Engineer: What is the target?

Analyst: A DUF2288 domain-containing protein from Pseudomonadota, or possibly one domain of it. The site spans a helical surface and neighbouring strands and loops.

Engineer: The target's sequence is: MTEPIELMRAKLNTETAKTDWAELRPFFAKGQLIKVDNRLDLVDVAAHIAADDTESVREWMMSGQLVKLDDKTALDWEERKPAIWTVVLAPWILVQERGH

The starting nanobody, numbered sequentially rather than by an antibody scheme, is: QVQLVESGGGSVQAGGSLRLSCAASGSISRILDMGWFRQAPGKEREGVAALYVYLGLTYYADSVKGRFTVSLDNAKNTVYLQMNSLKPEDTALYYCAASGRLPRRVLRPESYDYWGQGTQVTVSA

In silico complex, binder last:
């Protein structure tokens, strides 16, 4: 059982924020937004990145569950203005649209 | 158990071009990104260019931006550094590096876990 992951998860859970697209737009322009698939727990993913879990991160990236925010999604979010949950792992901002 | 092998170094006159190659082998699953560093005599190793394959991002040191291009042949696990408009100040030992971590600081040597032996680039006036 990975206690460092669980401690990191608890910290990141308190740092998760709901953010409007307008606040994220400048970071999209810089390539700093990473979209997290709706099937994944945002805090869990952030904790594994912070813990340098290469295997998990690589698997998520290879399967398309962790990707740089693309232009199509950015346009969609600009138009719909949905609630977006974020976790900051500088220089990155992990983003996830609240699932439905 | 990642092995990085650089090639393509050599001597060229100012204004010329060179293409460096870095072939990665071994435990490739331990790699998320690759980059190029260089070290001139009497100076610290400095980042030149980085490629984050799965994020599709590239970064360049200001001193080489517009002149150098990093690219990847994913099928061959080989990263390239195309160096154009070379200057005497580009003379250095060039290293290929790889990391298994999502980078938190751009082009910093401490962010990289695996290193090649280096290839010499010499640019004469």
């Amino acid at each position: 059982m990975t206690e460092p992951i669980e401690l990191m998860r608890a910290k990141l859970n308190t740092e998760t924020a709901k953010t409007d697209w307008a606040e994220l737009r400048p970071f999209f322009a810089k390539g700093q937004l990473i979209k997290v698939d709706n099937r994944l727990d945002l805090v869990d993913v952030a904790a594994h990145i912070a813990a340098d879990d290469t295997e998990s991160v690589r698997e998520w990236m290879m399967s398309g569950q962790l990707v740089k925010l693309d232009d199509k999604t950015a346009l969609d979010w600009e138009e719909r203005k949905p609630a977006i949950w974020t976790v900051v792992l500088a220089p990155w901002i992990l983003v996830q649209e609240r699932g439905h | 158990q990642v092995q990085l092998v650089e090639s393509g170094g050599g001597s060229v006159q100012a204004g010329g071009s060179l293409r460096l190659s870095c072939a990665a082998s071994g435990s490739i699953s331990r790699i998320l990104d690759m980059g190029w560093f260089r070290q001139a005599p009497g100076k610290e190793r400095e980042g030149v260019a980085a490629l984050y394959v799965y994020l599709g991002l590239t970064y360049y040191a200001d001193s080489v931006k517009g002149r150098f291009t990093v690219s990847l042949d994913n099928a061959k696990n080989t990263v390239y550094l195309q160096m154009n408009s070379l200057k005497p100040e580009d003379t250095a030992l060039y290293y290929c590096a790889a990391s298994g971590r999502l980078p938190r600081r751009v082009l910093r040597p401490e962010s990289y876990d695996y290193w090649g032996q280096g290839t010499q680039v010499t640019v004469s006036a």

Analyst: All structures and binding outcomes here are computed, not measured. Each round is compared with the template, the best design so far.

Engineer: The first mutation is p.Gly100Asp in CDR3, where glycine's backbone hydrogen-bonds to target Thr54. What happens?

Analyst: The ranking holds about level, so the template stays. Asp100 makes a backbone hydrogen bond to target Arg58 instead, while binder Tyr54 loses its bond to that arginine. The changes may offset each other.

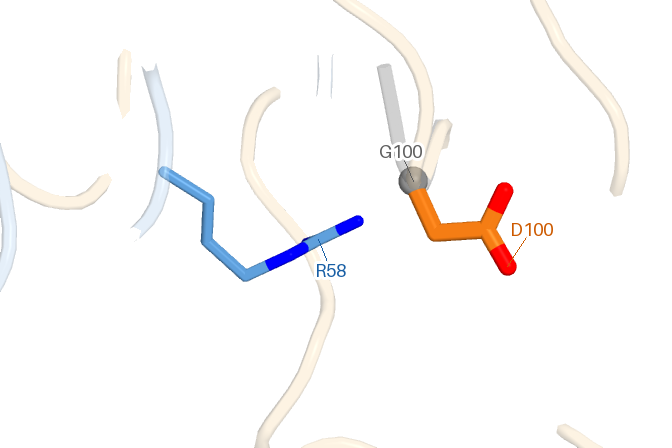
Here p.Gly100Asp appears by target Arg58, with the old binder laid onto the new pose, the old side chain gray, the new one orange and target residues blue. The close-ups each come from a single predicted structure, whose polar contacts are dashed; the description keeps to bonds found in a majority of the models.

Engineer: What about p.Leu57Gly in CDR2? The leucine rests against target Lys68 and Trp92.

Analyst: It is expected to hurt and is dropped. The variant cannot be placed reliably. Removing the side chain may cost packing and loosen the loop.

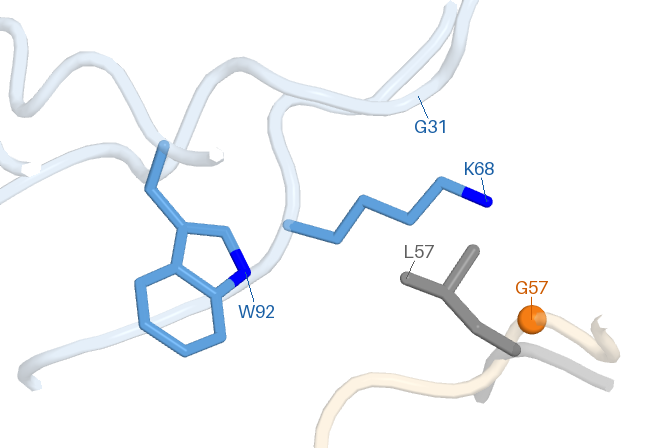
The p.Leu57Gly mutation is shown with target Gly31, Lys68 and Trp92.

Engineer: And p.Gly100Asn, replacing the same glycine bonded to target Thr54?

Analyst: It ranks about the same and is not kept. Asn100 only grazes Thr54, suggesting that hydrogen bond is dispensable.

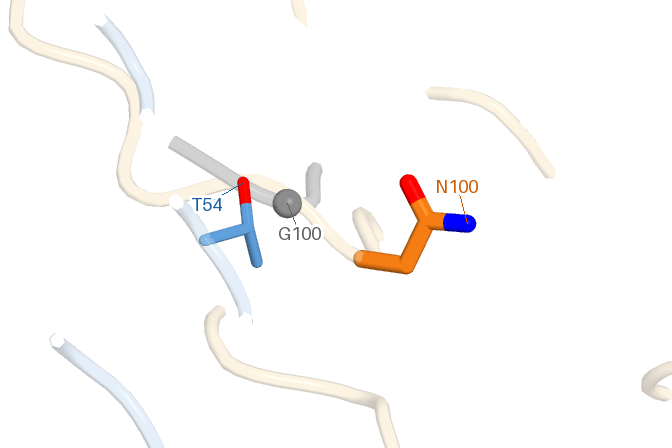
This view shows p.Gly100Asn beside target Thr54.

Engineer: In CDR1, Ser29 brushes target Thr54 and Arg58. How does p.Ser29Asp fare?

Analyst: No real change is predicted, and serine stays. Asp29 skims Arg58, apparently too distant to pair with its charge.

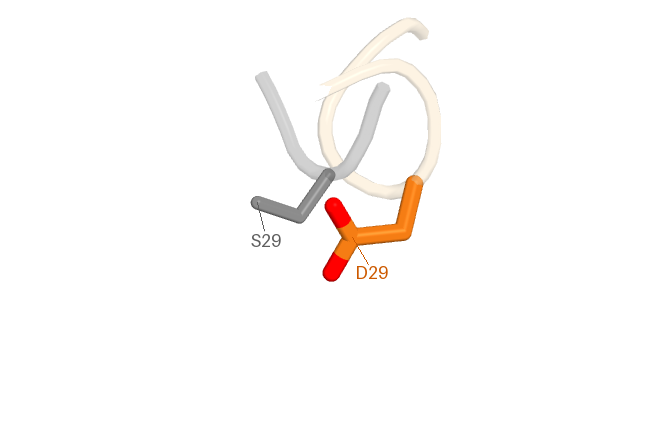
Here p.Ser29Asp appears with the old binder laid onto the new pose and no target residue near enough to draw.

Engineer: Next is p.Pro103Ala. This CDR3 proline lies against target Trp92 and hydrogen-bonds to it through the backbone.

Analyst: The variant ranks higher and becomes the template. Ala103 hardly reaches Trp92. Binder Arg30 gains a salt bridge to target Glu55, and binder Leu32 meets target Met61, but both also appear in rounds with level outcomes. The contacts do not explain the gain.

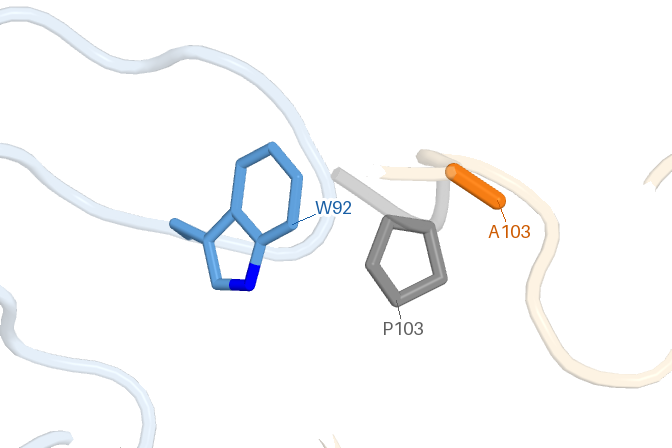
The p.Pro103Ala mutation is shown with target Trp92.

Engineer: What about p.Leu32Asp with p.Leu102Phe? Leu32 in CDR1 contacts target Arg58 and Met61, and Leu102 in CDR3 contacts target Val57 and Trp92.

Analyst: The pair ranks far lower and is discarded. No dependable binding arrangement emerges. Burying a charge or crowding in a ring could each be responsible.

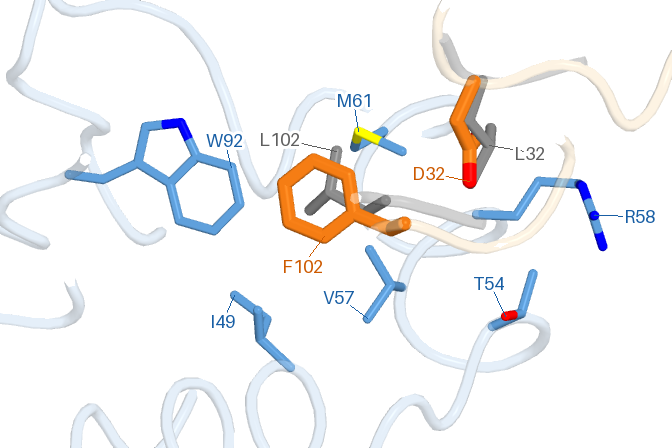
Laid onto the earlier pose, p.Leu32Asp and p.Leu102Phe appear with target Ile49, Thr54, Val57, Arg58, Met61 and Trp92.

Engineer: And p.Arg105Trp, at a CDR3 position with no lasting target contact?

Analyst: It is expected to make little difference, so arginine remains. Trp105 settles against target Pro91, but that contact may be too peripheral to matter.

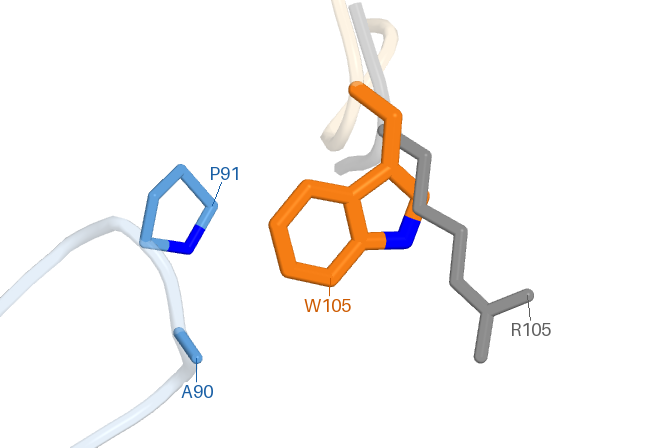
This view shows p.Arg105Trp with target Ala90 and Pro91.

Engineer: Now p.Leu32Pro with p.Tyr52Leu. Leu32 sits on target Arg58 and Met61, and CDR2's Tyr52 on target Trp92.

Analyst: Together they are expected to hurt badly, and neither is kept. The binder's position becomes uncertain. Proline may distort CDR1, or Trp92 may need its aromatic partner.

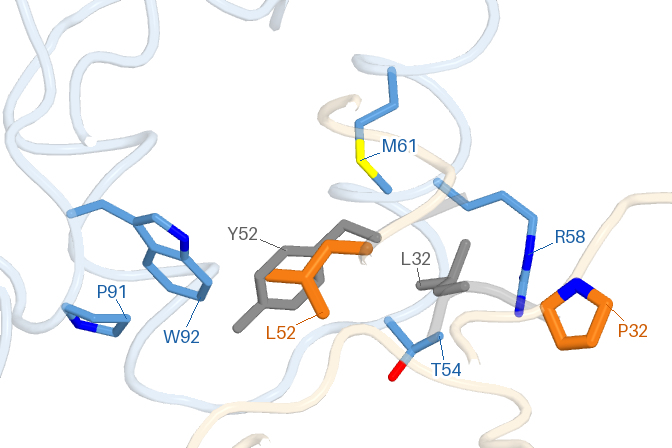
Laid onto the earlier pose, p.Leu32Pro and p.Tyr52Leu appear with target Thr54, Arg58, Met61, Pro91 and Trp92.

Engineer: How does p.Ser29Asp do on this template, where serine just brushes target Arg58?

Analyst: It again ranks about level and is set aside. Asp29 only grazes target Arg58 and Met62, probably adding little.

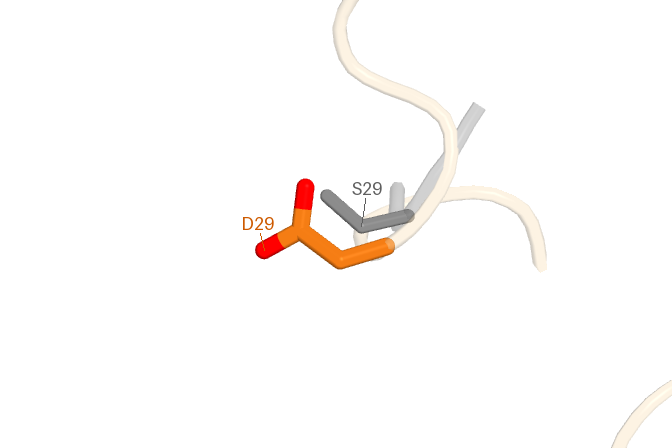
Here p.Ser29Asp appears with no target residue near enough to draw.

Engineer: What about p.Tyr52Trp with p.Arg101Leu? Tyr52 leans on target Trp92, and Arg101 in CDR3 skims target Thr54.

Analyst: That ranks far lower, so the template stands. The complex cannot be modelled with confidence. The larger ring may not fit, or leucine may suit a polar edge poorly, but the effects cannot be separated.

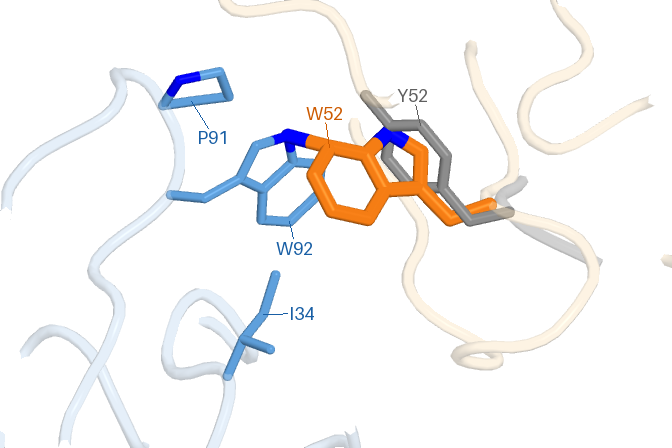
The p.Tyr52Trp mutation is shown with target Ile34, Pro91 and Trp92.

Engineer: Then p.Leu57Thr with p.Gly100Arg. Leu57 now contacts target Gly31 and Lys68, while Gly100 brushes target Thr54 and Arg58.

Analyst: This pair is expected to help, and both enter the template. Thr57 lightly touches Gly31 and Lys68, and Arg100 grazes Thr54. Binder Arg101 now rests on Thr54 and binder Leu102 on target Met61, although binder Leu32 leaves Met61. CDR3 may sit better, but neither mutation can take the credit alone.

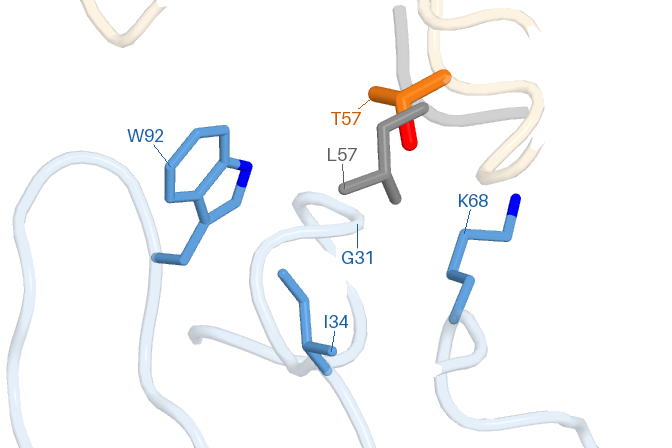
This view shows p.Leu57Thr with target Gly31, Ile34, Lys68 and Trp92.

Engineer: And p.Ser29Asp here, with serine lightly touching target Arg58 and Met62?

Analyst: The ranking hardly moves, and serine stays. Asp29 now forms a salt bridge with Arg58, but exposed charge pairs often gain little over contact with water.

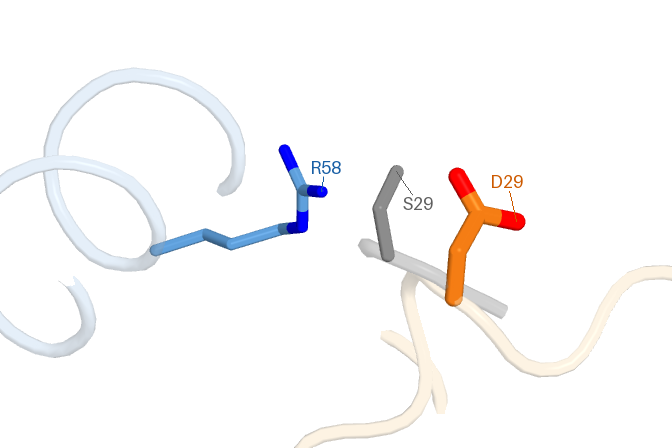
The p.Ser29Asp mutation is shown beside target Arg58.

Engineer: What about p.Leu102Pro? That leucine nestles against target Val57, Met61 and Trp92.

Analyst: It is expected to hurt severely and is dropped. No reliable placement is found. Proline probably loses leucine's hydrophobic reach and may bend CDR3.

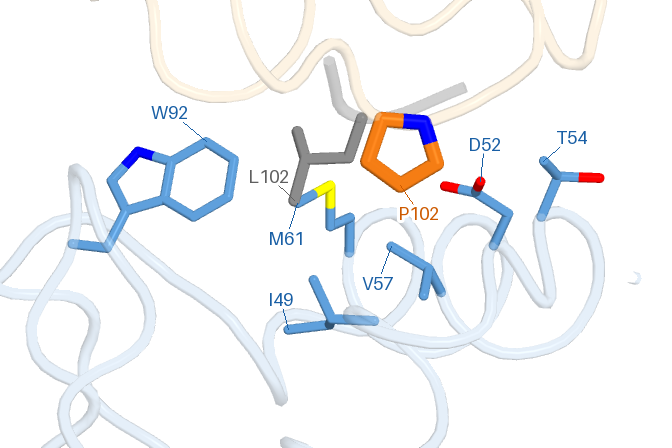
Laid onto the earlier pose, p.Leu102Pro appears with target Ile49, Asp52, Thr54, Val57, Met61 and Trp92.

Engineer: Next is p.Leu32Phe, where leucine now contacts just target Arg58.

Analyst: It ranks higher and joins the template. Phe32 spreads across target Thr54, Val57, Arg58 and Met61. Binder Tyr54 also comes to rest on Arg58, while binder Leu102 leaves Val57. The broad ring probably covers this helical surface more fully.

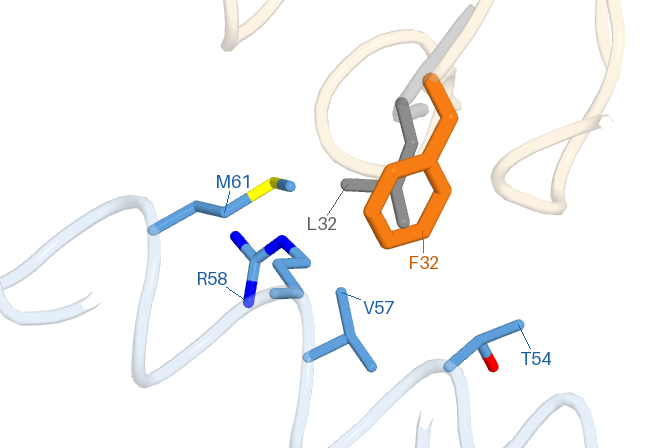
This view shows p.Leu32Phe with target Thr54, Val57, Arg58 and Met61.

Engineer: And p.Arg101Lys, replacing the arginine lying on target Thr54?

Analyst: The ranking is essentially unchanged, so arginine is retained. Lys101 only brushes target Asp52 and Thr54. Either long, positive side chain seems acceptable.

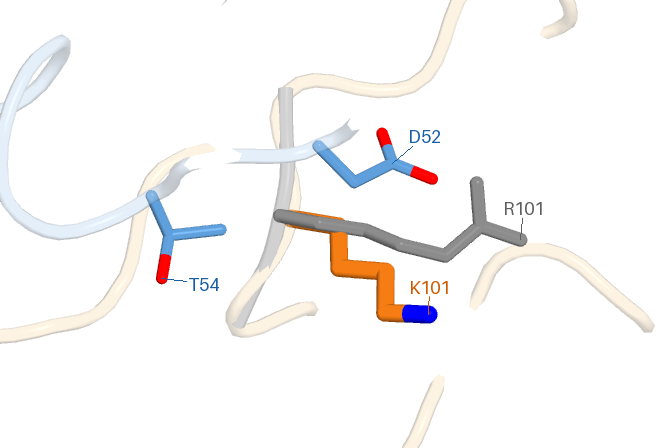
The p.Arg101Lys mutation is shown with target Asp52 and Thr54.

Engineer: What about p.Asp33Ser in CDR1 with p.Asp113Ser in CDR3? Neither aspartate steadily contacts the target.

Analyst: They rank about level and are not adopted. Neither serine makes steady contact either, which may explain the indifference despite small shifts elsewhere.

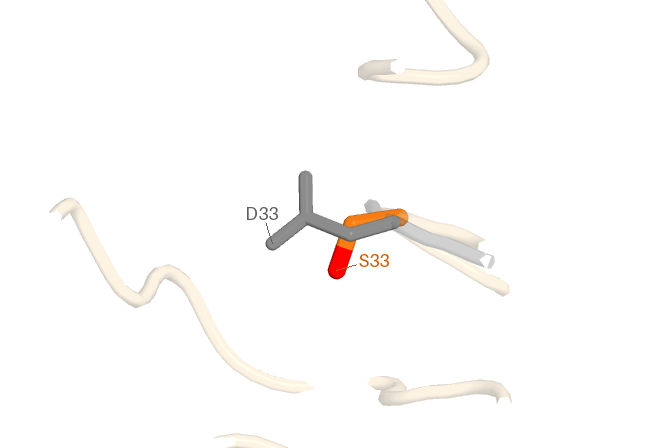
Here p.Asp33Ser appears with no target residue near enough to draw.

Engineer: And p.Arg30Tyr with p.Tyr52Phe? Arg30 in CDR1 salt-bridges target Glu55 while lying near the like-charged Arg58, and Tyr52 contacts target Trp92.

Analyst: The pair ranks far lower and is discarded. Its placement on the target is uncertain. Losing either the salt bridge or the tyrosine hydroxyl could be the cause.

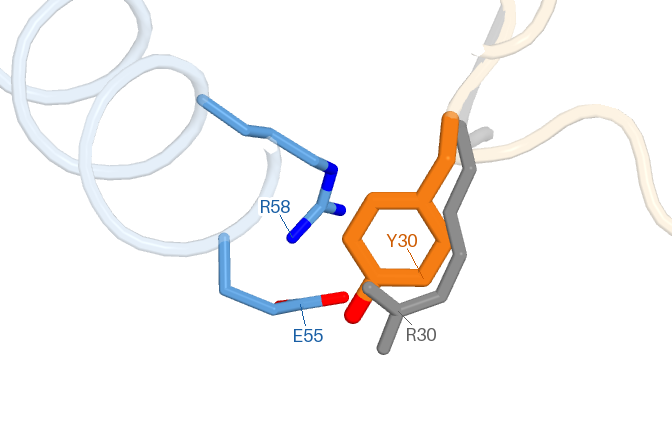
Laid onto the earlier pose, p.Arg30Tyr appears with target Glu55 and Arg58.

Engineer: Which design is best overall?

Analyst: The one carrying p.Leu32Phe, p.Leu57Thr, p.Gly100Arg and p.Pro103Ala. It ranks far higher than the start, with moderate confidence in its predicted interface.

Its sequence is: QVQLVESGGGSVQAGGSLRLSCAASGSISRIFDMGWFRQAPGKEREGVAALYVYLGTTYYADSVKGRFTVSLDNAKNTVYLQMNSLKPEDTALYYCAASRRLARRVLRPESYDYWGQGTQVTVSA

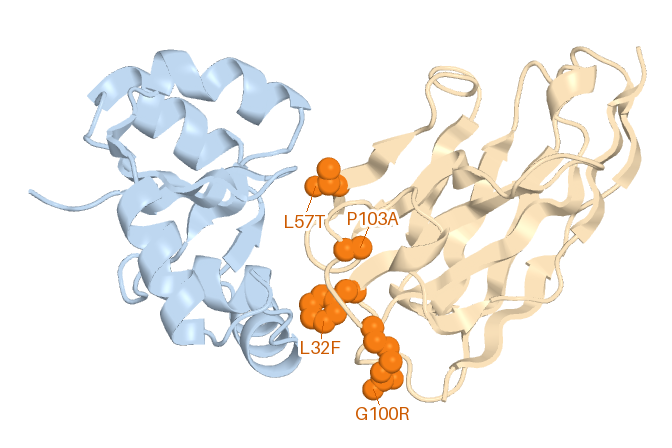
The final complex shows the target in pale blue, the binder in pale orange and side chains differing from the start as orange spheres.

Engineer: So what does this target want from a binder?

Analyst: The predictions favor hydrophobic coverage around target Met61 and Trp92. Binder Phe32 supplies an aromatic ring over the helix, and binder Leu102 spans Met61 and Trp92. Binder Tyr52 lies against Trp92, binder Tyr54 covers target Arg58, Met61 and Met62, and binder Leu55 meets target Ile34, Met61 and Val67.

Polar contacts complete the model. Binder Arg30 pairs with target Glu55, and binder Tyr54 hydrogen-bonds to Arg58. Binder Arg104 lies along target Leu89, Pro91 and Trp92 and bonds to the Ala90 backbone. Positions 54, 55 and 104 are never varied, so their preferences are inferred from contacts alone.

On the binder, the predictions favor alanine over proline at 103, and Thr57 together with Arg100, while extra contacts at 29 or 105 bring little. They disfavor glycine at 57 and proline at 102. Replacing Tyr52, or putting aspartate or proline at 32, also looks risky, though those mutations appear only in pairs.